Researcher: The target is LP1G.18, from Lysinibacillus: MILVINEKESAVLALHLAIMRKSYKKLIKRDYKARRDVLMQSYDYLLEMVKEAVESENEVNEVHLDELDREVLCAVLSSYVDKLGEIDLNEEMIEQLQTMKELELRCKELMQCEHETA

The starting design is a 66-residue minibinder: MSDQDLIVMFVERLMNILAKEKGISKEEAFNSLEQMVLFPTKNLYGDTDKEVQQIKEKLEKMFARH

Co-folded model of the target and the binder:
């Protein structure tokens, strides 16, 4: 599966992954002990891929995701969207939330297509 | 590279993108992004006051070079 992200989407996603990395690591240590290492490896793969996309300065980047990568990405995006919905947002935060919502929808559509073909 | 260093790098990149896209100053873009970083780290992700201050200082040092 390939996630296609532009320059802005890459930077927004990369920033969020960096911000929540510590919290995500704590969550999987507590709640997902059996899968902890593979989940963390998938998270860090996503972060490395979007970091490379940001550093490339390409207008469009392709990120290759396996099934676990998509599961992790969708969970991260859903968590971000839900948490920001709990607070008062300034105009810039609203724009970043919109970007992440659009990424969340694309991630969910990719997972839906796989389920429908079964 | 630390999580804080990654945050600073990505804010710097976004500051430049947003300034170009919106036609606003880098200062306006930075001020908005700084709030977007610091507010969630303090209020949603449970970073300590010390960690939040460290991120703030690194961001402002990065911006001072612009």
């Amino acid at each position: 599966m390939i996630l296609v992200i532009n320059e802005k989407e890459s930077a927004v996603l990369a920033l969020h992954l960096a911000i929540m990395r510590k919290s995500y690591k704590k969550l999987i240590k507590r709640d997902y002990k059996a899968r902890r290492d593979v989940l963390m490896q998938s998270y860090d793969y996503l972060l490395e891929m979007v970091k490379e996309a940001v550093e490339s300065e390409n207008e469009v980047n392709e990120v290759h995701l396996d099934e676990l990568d998509r599961e992790v990405l969708c969970a991260v995006l859903s968590s971000y969207v839900d948490k920001l919905g709990e607070i008062d947002l300034n105009e810039e935060m609203i724009e970043q939330l919109q970007t992440m919502k659009e990424l969340e929808l694309r991630c969910k559509e990719l997972m839906q297509c796989e389920h429908e073909t079964a | 590279m630390s999580d804080q260093d990654l945050i600073v790098m990505f804010v710097e990149r976004l500051m430049n993108i947003l300034a170009k896209e919106k036609g606003i100053s880098k200062e306006e873009a930075f001020n908005s992004l700084e709030q977007m970083v610091l507010f969630p780290t303090k209020n949603l992700y449970g970073d300590t006051d010390k960690e939040v201050q460290q991120i703030k200082e690194k961001l402002e040092k990065m911006f001072a070079r612009h």

How does it sit?

Modeller: Its first helix lies against target A11, L15, A18 and V54, with salt bridges at either end. Its second runs from target E92 and M93 toward I19 and S23, and its third adds a salt bridge. These structures, and every verdict on whether binding rises, falls or holds, are computed rather than measured.

Researcher: Is F10→L predicted to weaken or strengthen the grip?

Modeller: Weaken it. In the first helix, F10 rests against target A14, L15, A18, K51 and V54. Leucine loses A18 and K51, and although binder L6 picks up target A18 and L47, the ring seems to fill this space better. The parent, meaning the best design so far, stays unchanged.

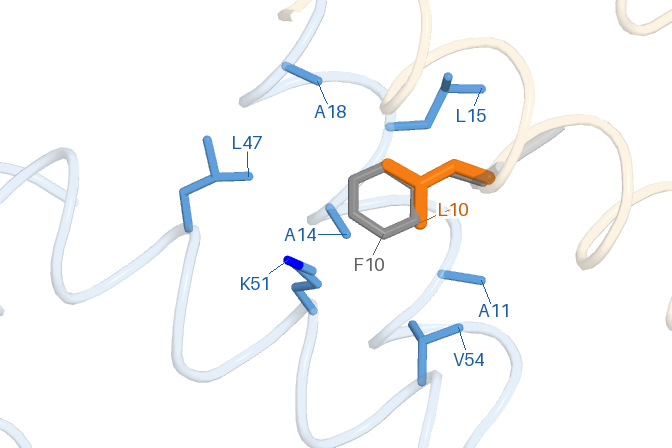
F10→L near target L15, A18 and V54, with the old side chain gray, the new one orange and target residues blue. Here and below, any dashes link polar atoms that lie close in one sampled model; the description keeps to bonds found in a majority of the models.

Researcher: Would E21→Q bind any differently from the parent?

Modeller: Essentially no differently, by prediction. Glutamine gives up this first-helix salt bridge to target K8 and only grazes the lysine, so that charge pair probably contributes little.

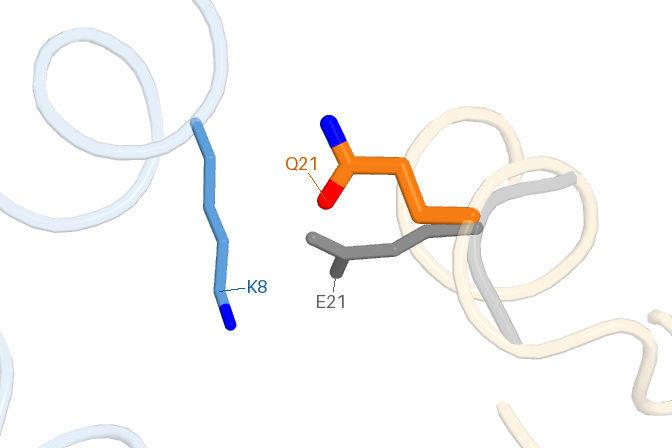
E21→Q beside target K8.

Researcher: Evaluate L18→Q: better, worse or equivalent?

Modeller: Equivalent, as modelled. This first-helix leucine leans on target K8, whereas glutamine hydrogen-bonds to target E92. The exchange brings no evident advantage, so L18 stays.

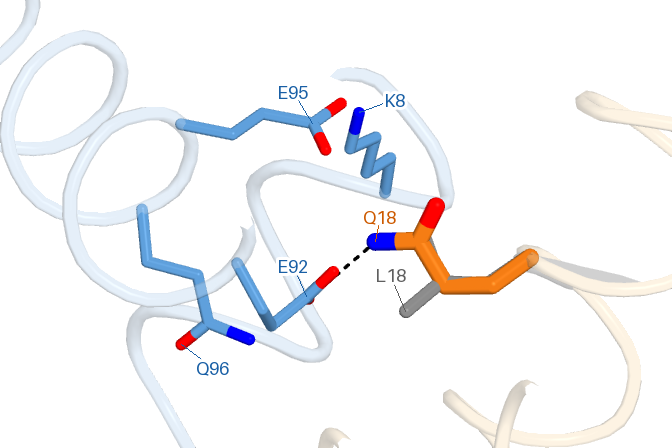
L18→Q with target K8, E92, E95 and Q96.

Researcher: Does the Q35→L mutant outperform the parent?

Modeller: No, they are predicted to perform alike. The second helix loses a hydrogen bond to target N90, and leucine only brushes N90 and M93, while binder M36 gains target L84. That bond appears dispensable.

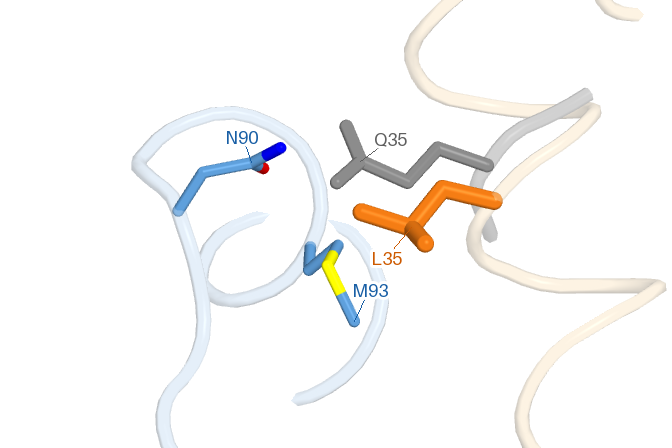
Q35→L beside target N90 and M93.

Researcher: Does L6→E loosen or tighten the hold?

Modeller: It loosens the predicted hold. First-helix L6 lies against target K51; glutamate keeps that contact and adds a salt bridge. Possibly the pairing fails to repay the cost of drawing a charge partly out of water.

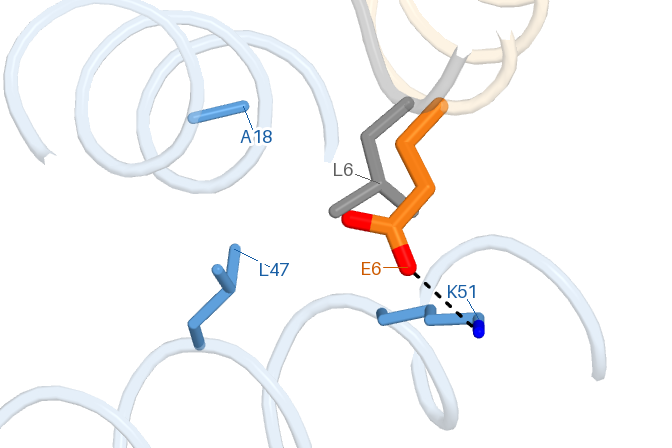
L6→E with target A18, L47 and K51.

Researcher: Would L44→E change binding?

Modeller: Yes, it is computed to be far weaker. Second-helix L44 rests on target K83. Glutamate forms a salt bridge with it and reaches target M20 and S23, but neighbouring binder Y45 comes away from target I19, M20 and K83. The new charge pair likely costs more valuable aromatic packing.

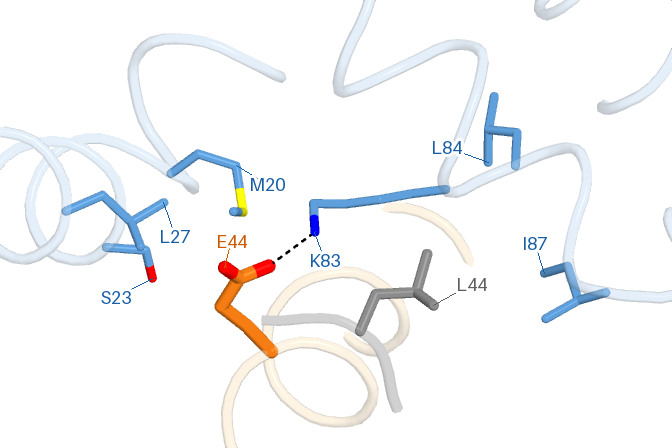
L44→E among target M20, S23 and K83.

Researcher: How does L18→G rate: better, worse or equivalent?

Modeller: Equivalent in the predictions. Glycine drops the contact with target K8 and makes no lasting one of its own, suggesting that the leucine side chain does little for the interface.

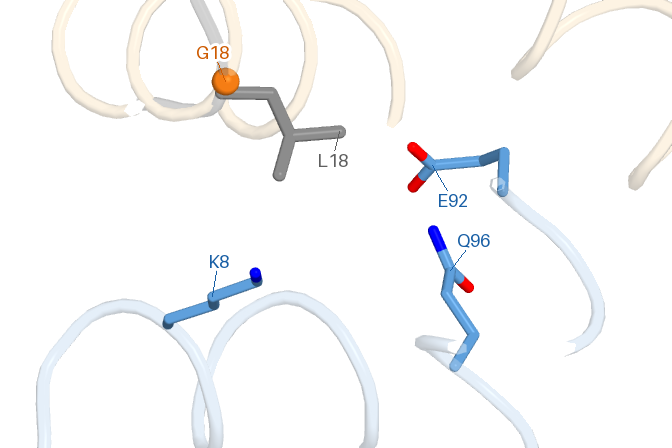
L18→G near target K8, E92 and Q96.

Researcher: Does R13→D beat the parent?

Modeller: No, it is predicted to underperform. From the first helix, arginine touches target E7, V54 and E57, with a salt bridge to E7. Aspartate retains only V54, which binder F10 now loses. A short, negative side chain seems poorly suited between two glutamates.

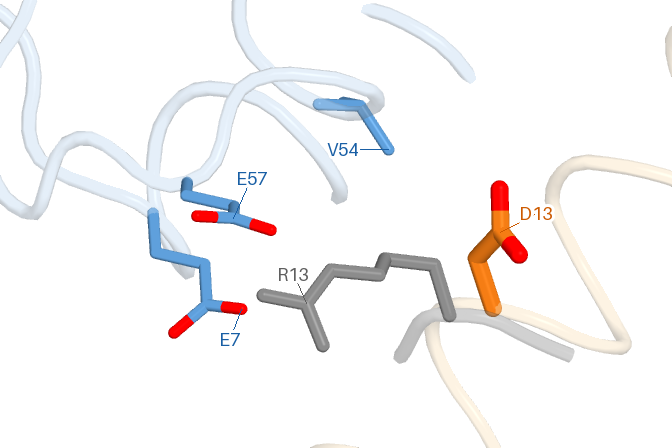
R13→D with target E7, V54 and E57.

Researcher: Does P40→Y weaken or strengthen the grip?

Modeller: It greatly strengthens the predicted grip, and this mutant becomes the parent. Proline, in the second helix, has no stable target contact. Tyrosine nestles among target H16, I19, Y80, L84 and M93 and hydrogen-bonds to Y80; binder F39 also gains target M93. The ring apparently fills a vacant, largely hydrophobic pocket.

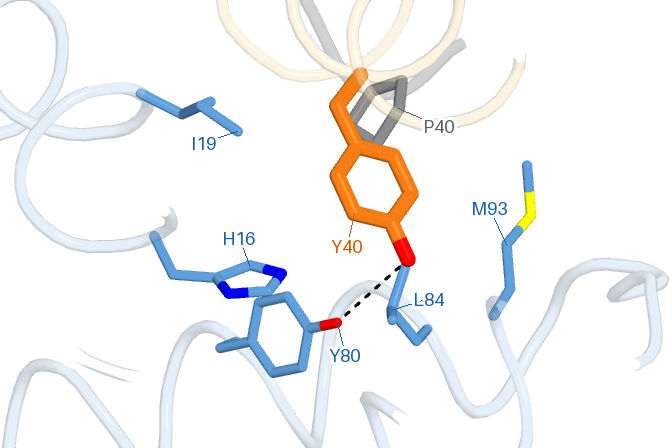
P40→Y among target H16, I19, Y80, L84 and M93.

Researcher: Would L18→F bind differently from this new parent?

Modeller: Yes, more weakly, as modelled. Leucine here only skims target K8, E92 and Q96. Phenylalanine presses on K8 and E92, and binder E21 ends up near the like charge of target E95. A rigid, bulky ring may fit badly among these charged residues.

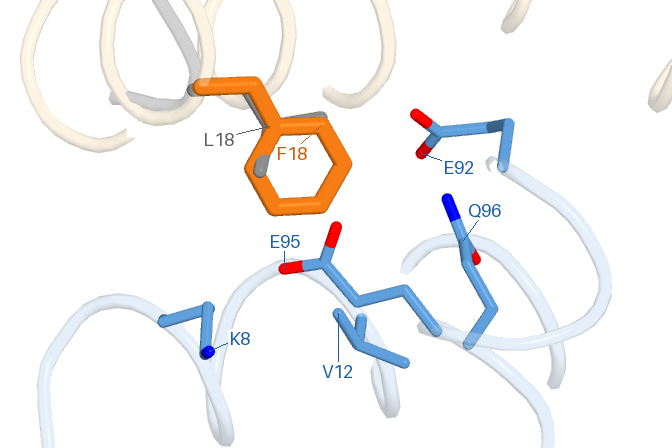
L18→F near target K8, E92 and E95.

Researcher: Evaluate F10→L with Y40 in place: better, worse or equivalent?

Modeller: A worse predicted binder again. Leucine once more loses target A18 and K51, and the extra contacts from binder L6 apparently cannot compensate.

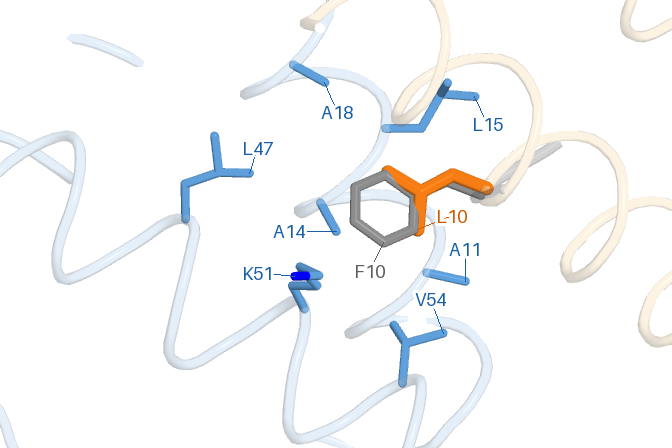
F10→L with target A14, L15, A18, K51 and V54.

Researcher: Does M36→F outperform the parent?

Modeller: No, it is expected to underperform. In the second helix, phenylalanine keeps methionine's contacts with target M93 and Q96 and adds L15, but binder Y40 loses target M93. The ring may crowd the tyrosine where flexible methionine accommodates it.

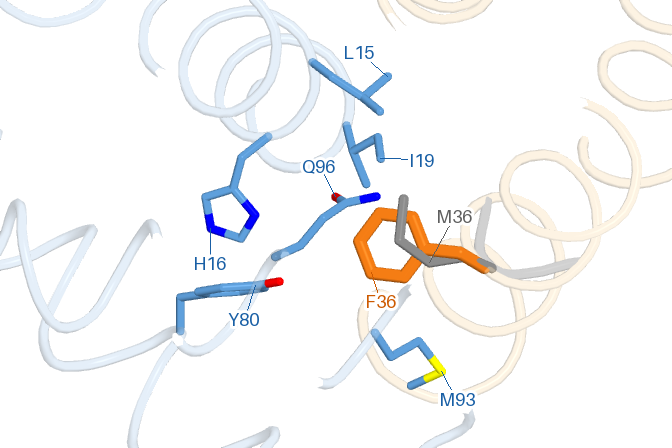
M36→F beside target L15, M93 and Q96.

Researcher: Is the grip weaker or stronger with M9→Y?

Modeller: Neither; the computed grip is essentially unchanged. This first-helix position trades contact with target K51 for E55, suggesting some freedom in which neighbour it touches. M9 stays.

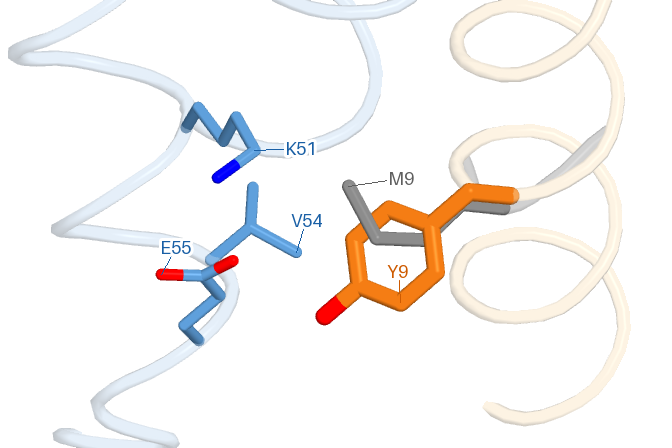
M9→Y near target K51, V54 and E55.

Researcher: Would Y40→K make a difference?

Modeller: Yes, predicted binding is weaker. Lysine still reaches target I19 and Y80 but loses H16, L84, M93 and the hydrogen bond, while binder Y45 loses target I19 and M20. A slender, charged chain is probably a poor substitute for a ring in these nonpolar surroundings.

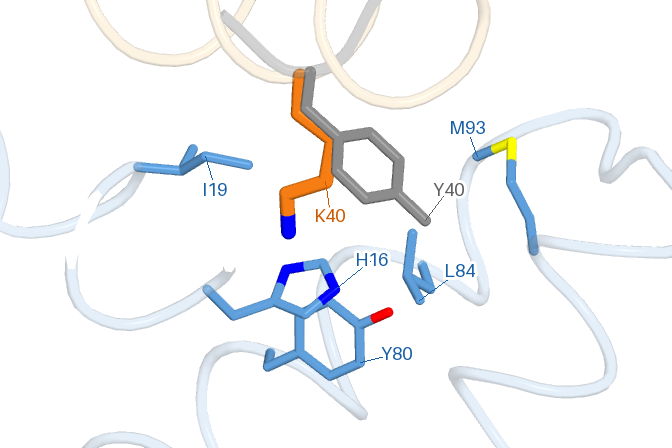
Y40→K among target I19, Y80, L84 and M93.

Researcher: Is F39→M better, worse or equivalent?

Modeller: Worse, by prediction. Both side chains touch target I87 and M93 from the second helix, but with methionine, binder Y40 loses target M93 and its hydrogen bond to target Y80. F39 may help hold the tyrosine in position.

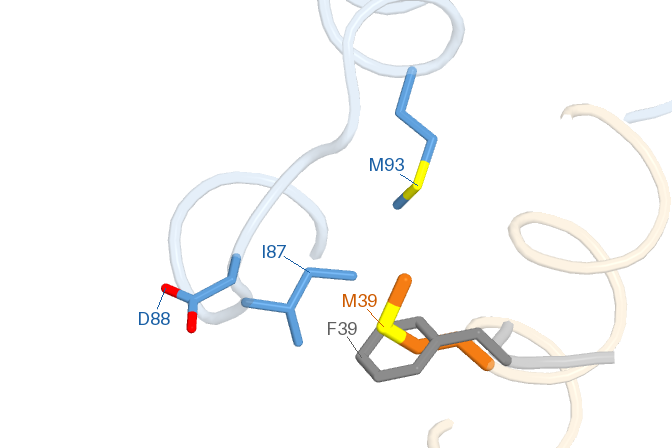
F39→M beside target I87 and M93.

Researcher: Does Y45→W outperform the parent?

Modeller: Yes, it is predicted to bind better, and it becomes the parent. Tryptophan keeps this second-helix position's contacts with target I19, M20, S23 and K83 and adds Y80. Its larger ring system plausibly covers the patch more fully.

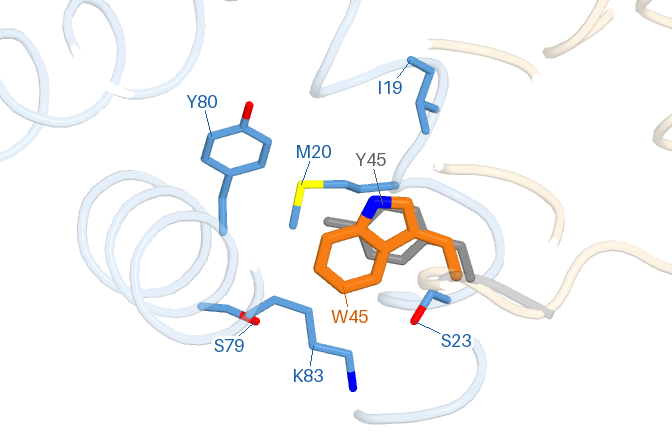
Y45→W among target I19, M20, S23, Y80 and K83.

Researcher: With W45 present, does Y40→P weaken or strengthen the grip?

Modeller: It weakens the modelled grip greatly. Proline touches only target M93, giving up I19, Y80, L84 and the hydrogen bond. Binder W45 apparently cannot stand in for the tyrosine.

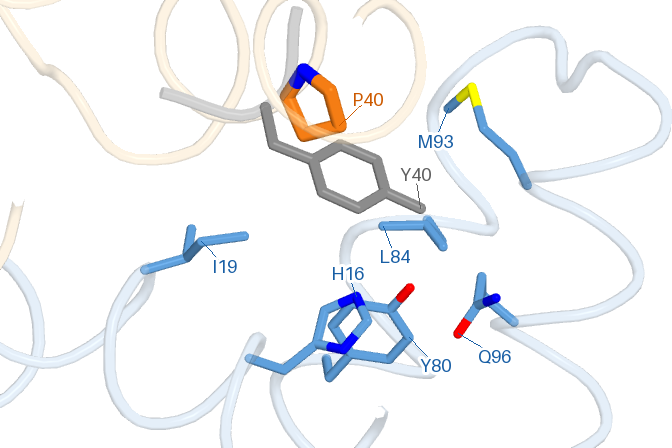
Y40→P with target I19, Y80, L84 and M93.

Researcher: Would L18→K bind any differently?

Modeller: Essentially no differently, as computed. Where leucine hardly meets the target, lysine forms salt bridges to target E92 and E95. However, binder K22 loses its bridge to E92, so the lysines may be competing for a partner. The parent stands.

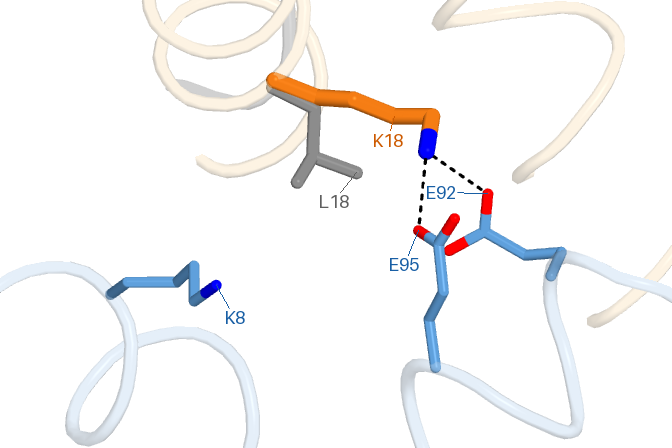
L18→K near target K8, E92 and E95.

Researcher: Which design is best overall?

Modeller: The one carrying P40→Y and Y45→W, predicted to bind far better than the start, with a confidently modelled interface: MSDQDLIVMFVERLMNILAKEKGISKEEAFNSLEQMVLFYTKNLWGDTDKEVQQIKEKLEKMFARH

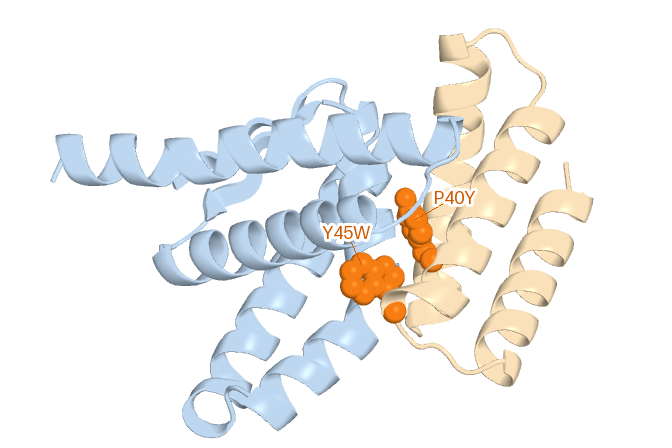
The final complex, with the target pale blue, the binder pale orange and the P40→Y and Y45→W side chains as orange spheres.

Researcher: What does this target want from a binder?

Modeller: The predictions favor aromatic side chains on its hydrophobic patches. Above all, that means tyrosine at binder position 40, amid target I19, Y80, L84 and M93, along with tryptophan at binder 45 and phenylalanine at binder 10. Around the tyrosine, they favor the binder's flexible M36 and aromatic F39. They also prefer leucines at binder 6 and 44, and the long, positive R13 facing target E7.

Binder positions 9, 18, 21 and 35 tolerate the replacements discussed, except phenylalanine at 18. The predictions argue against putting charge at 6, 40 or 44, even where a salt bridge forms, against proline at 40 or aspartate at 13, and against replacements that disturb the packing of the rings at 40 and 45.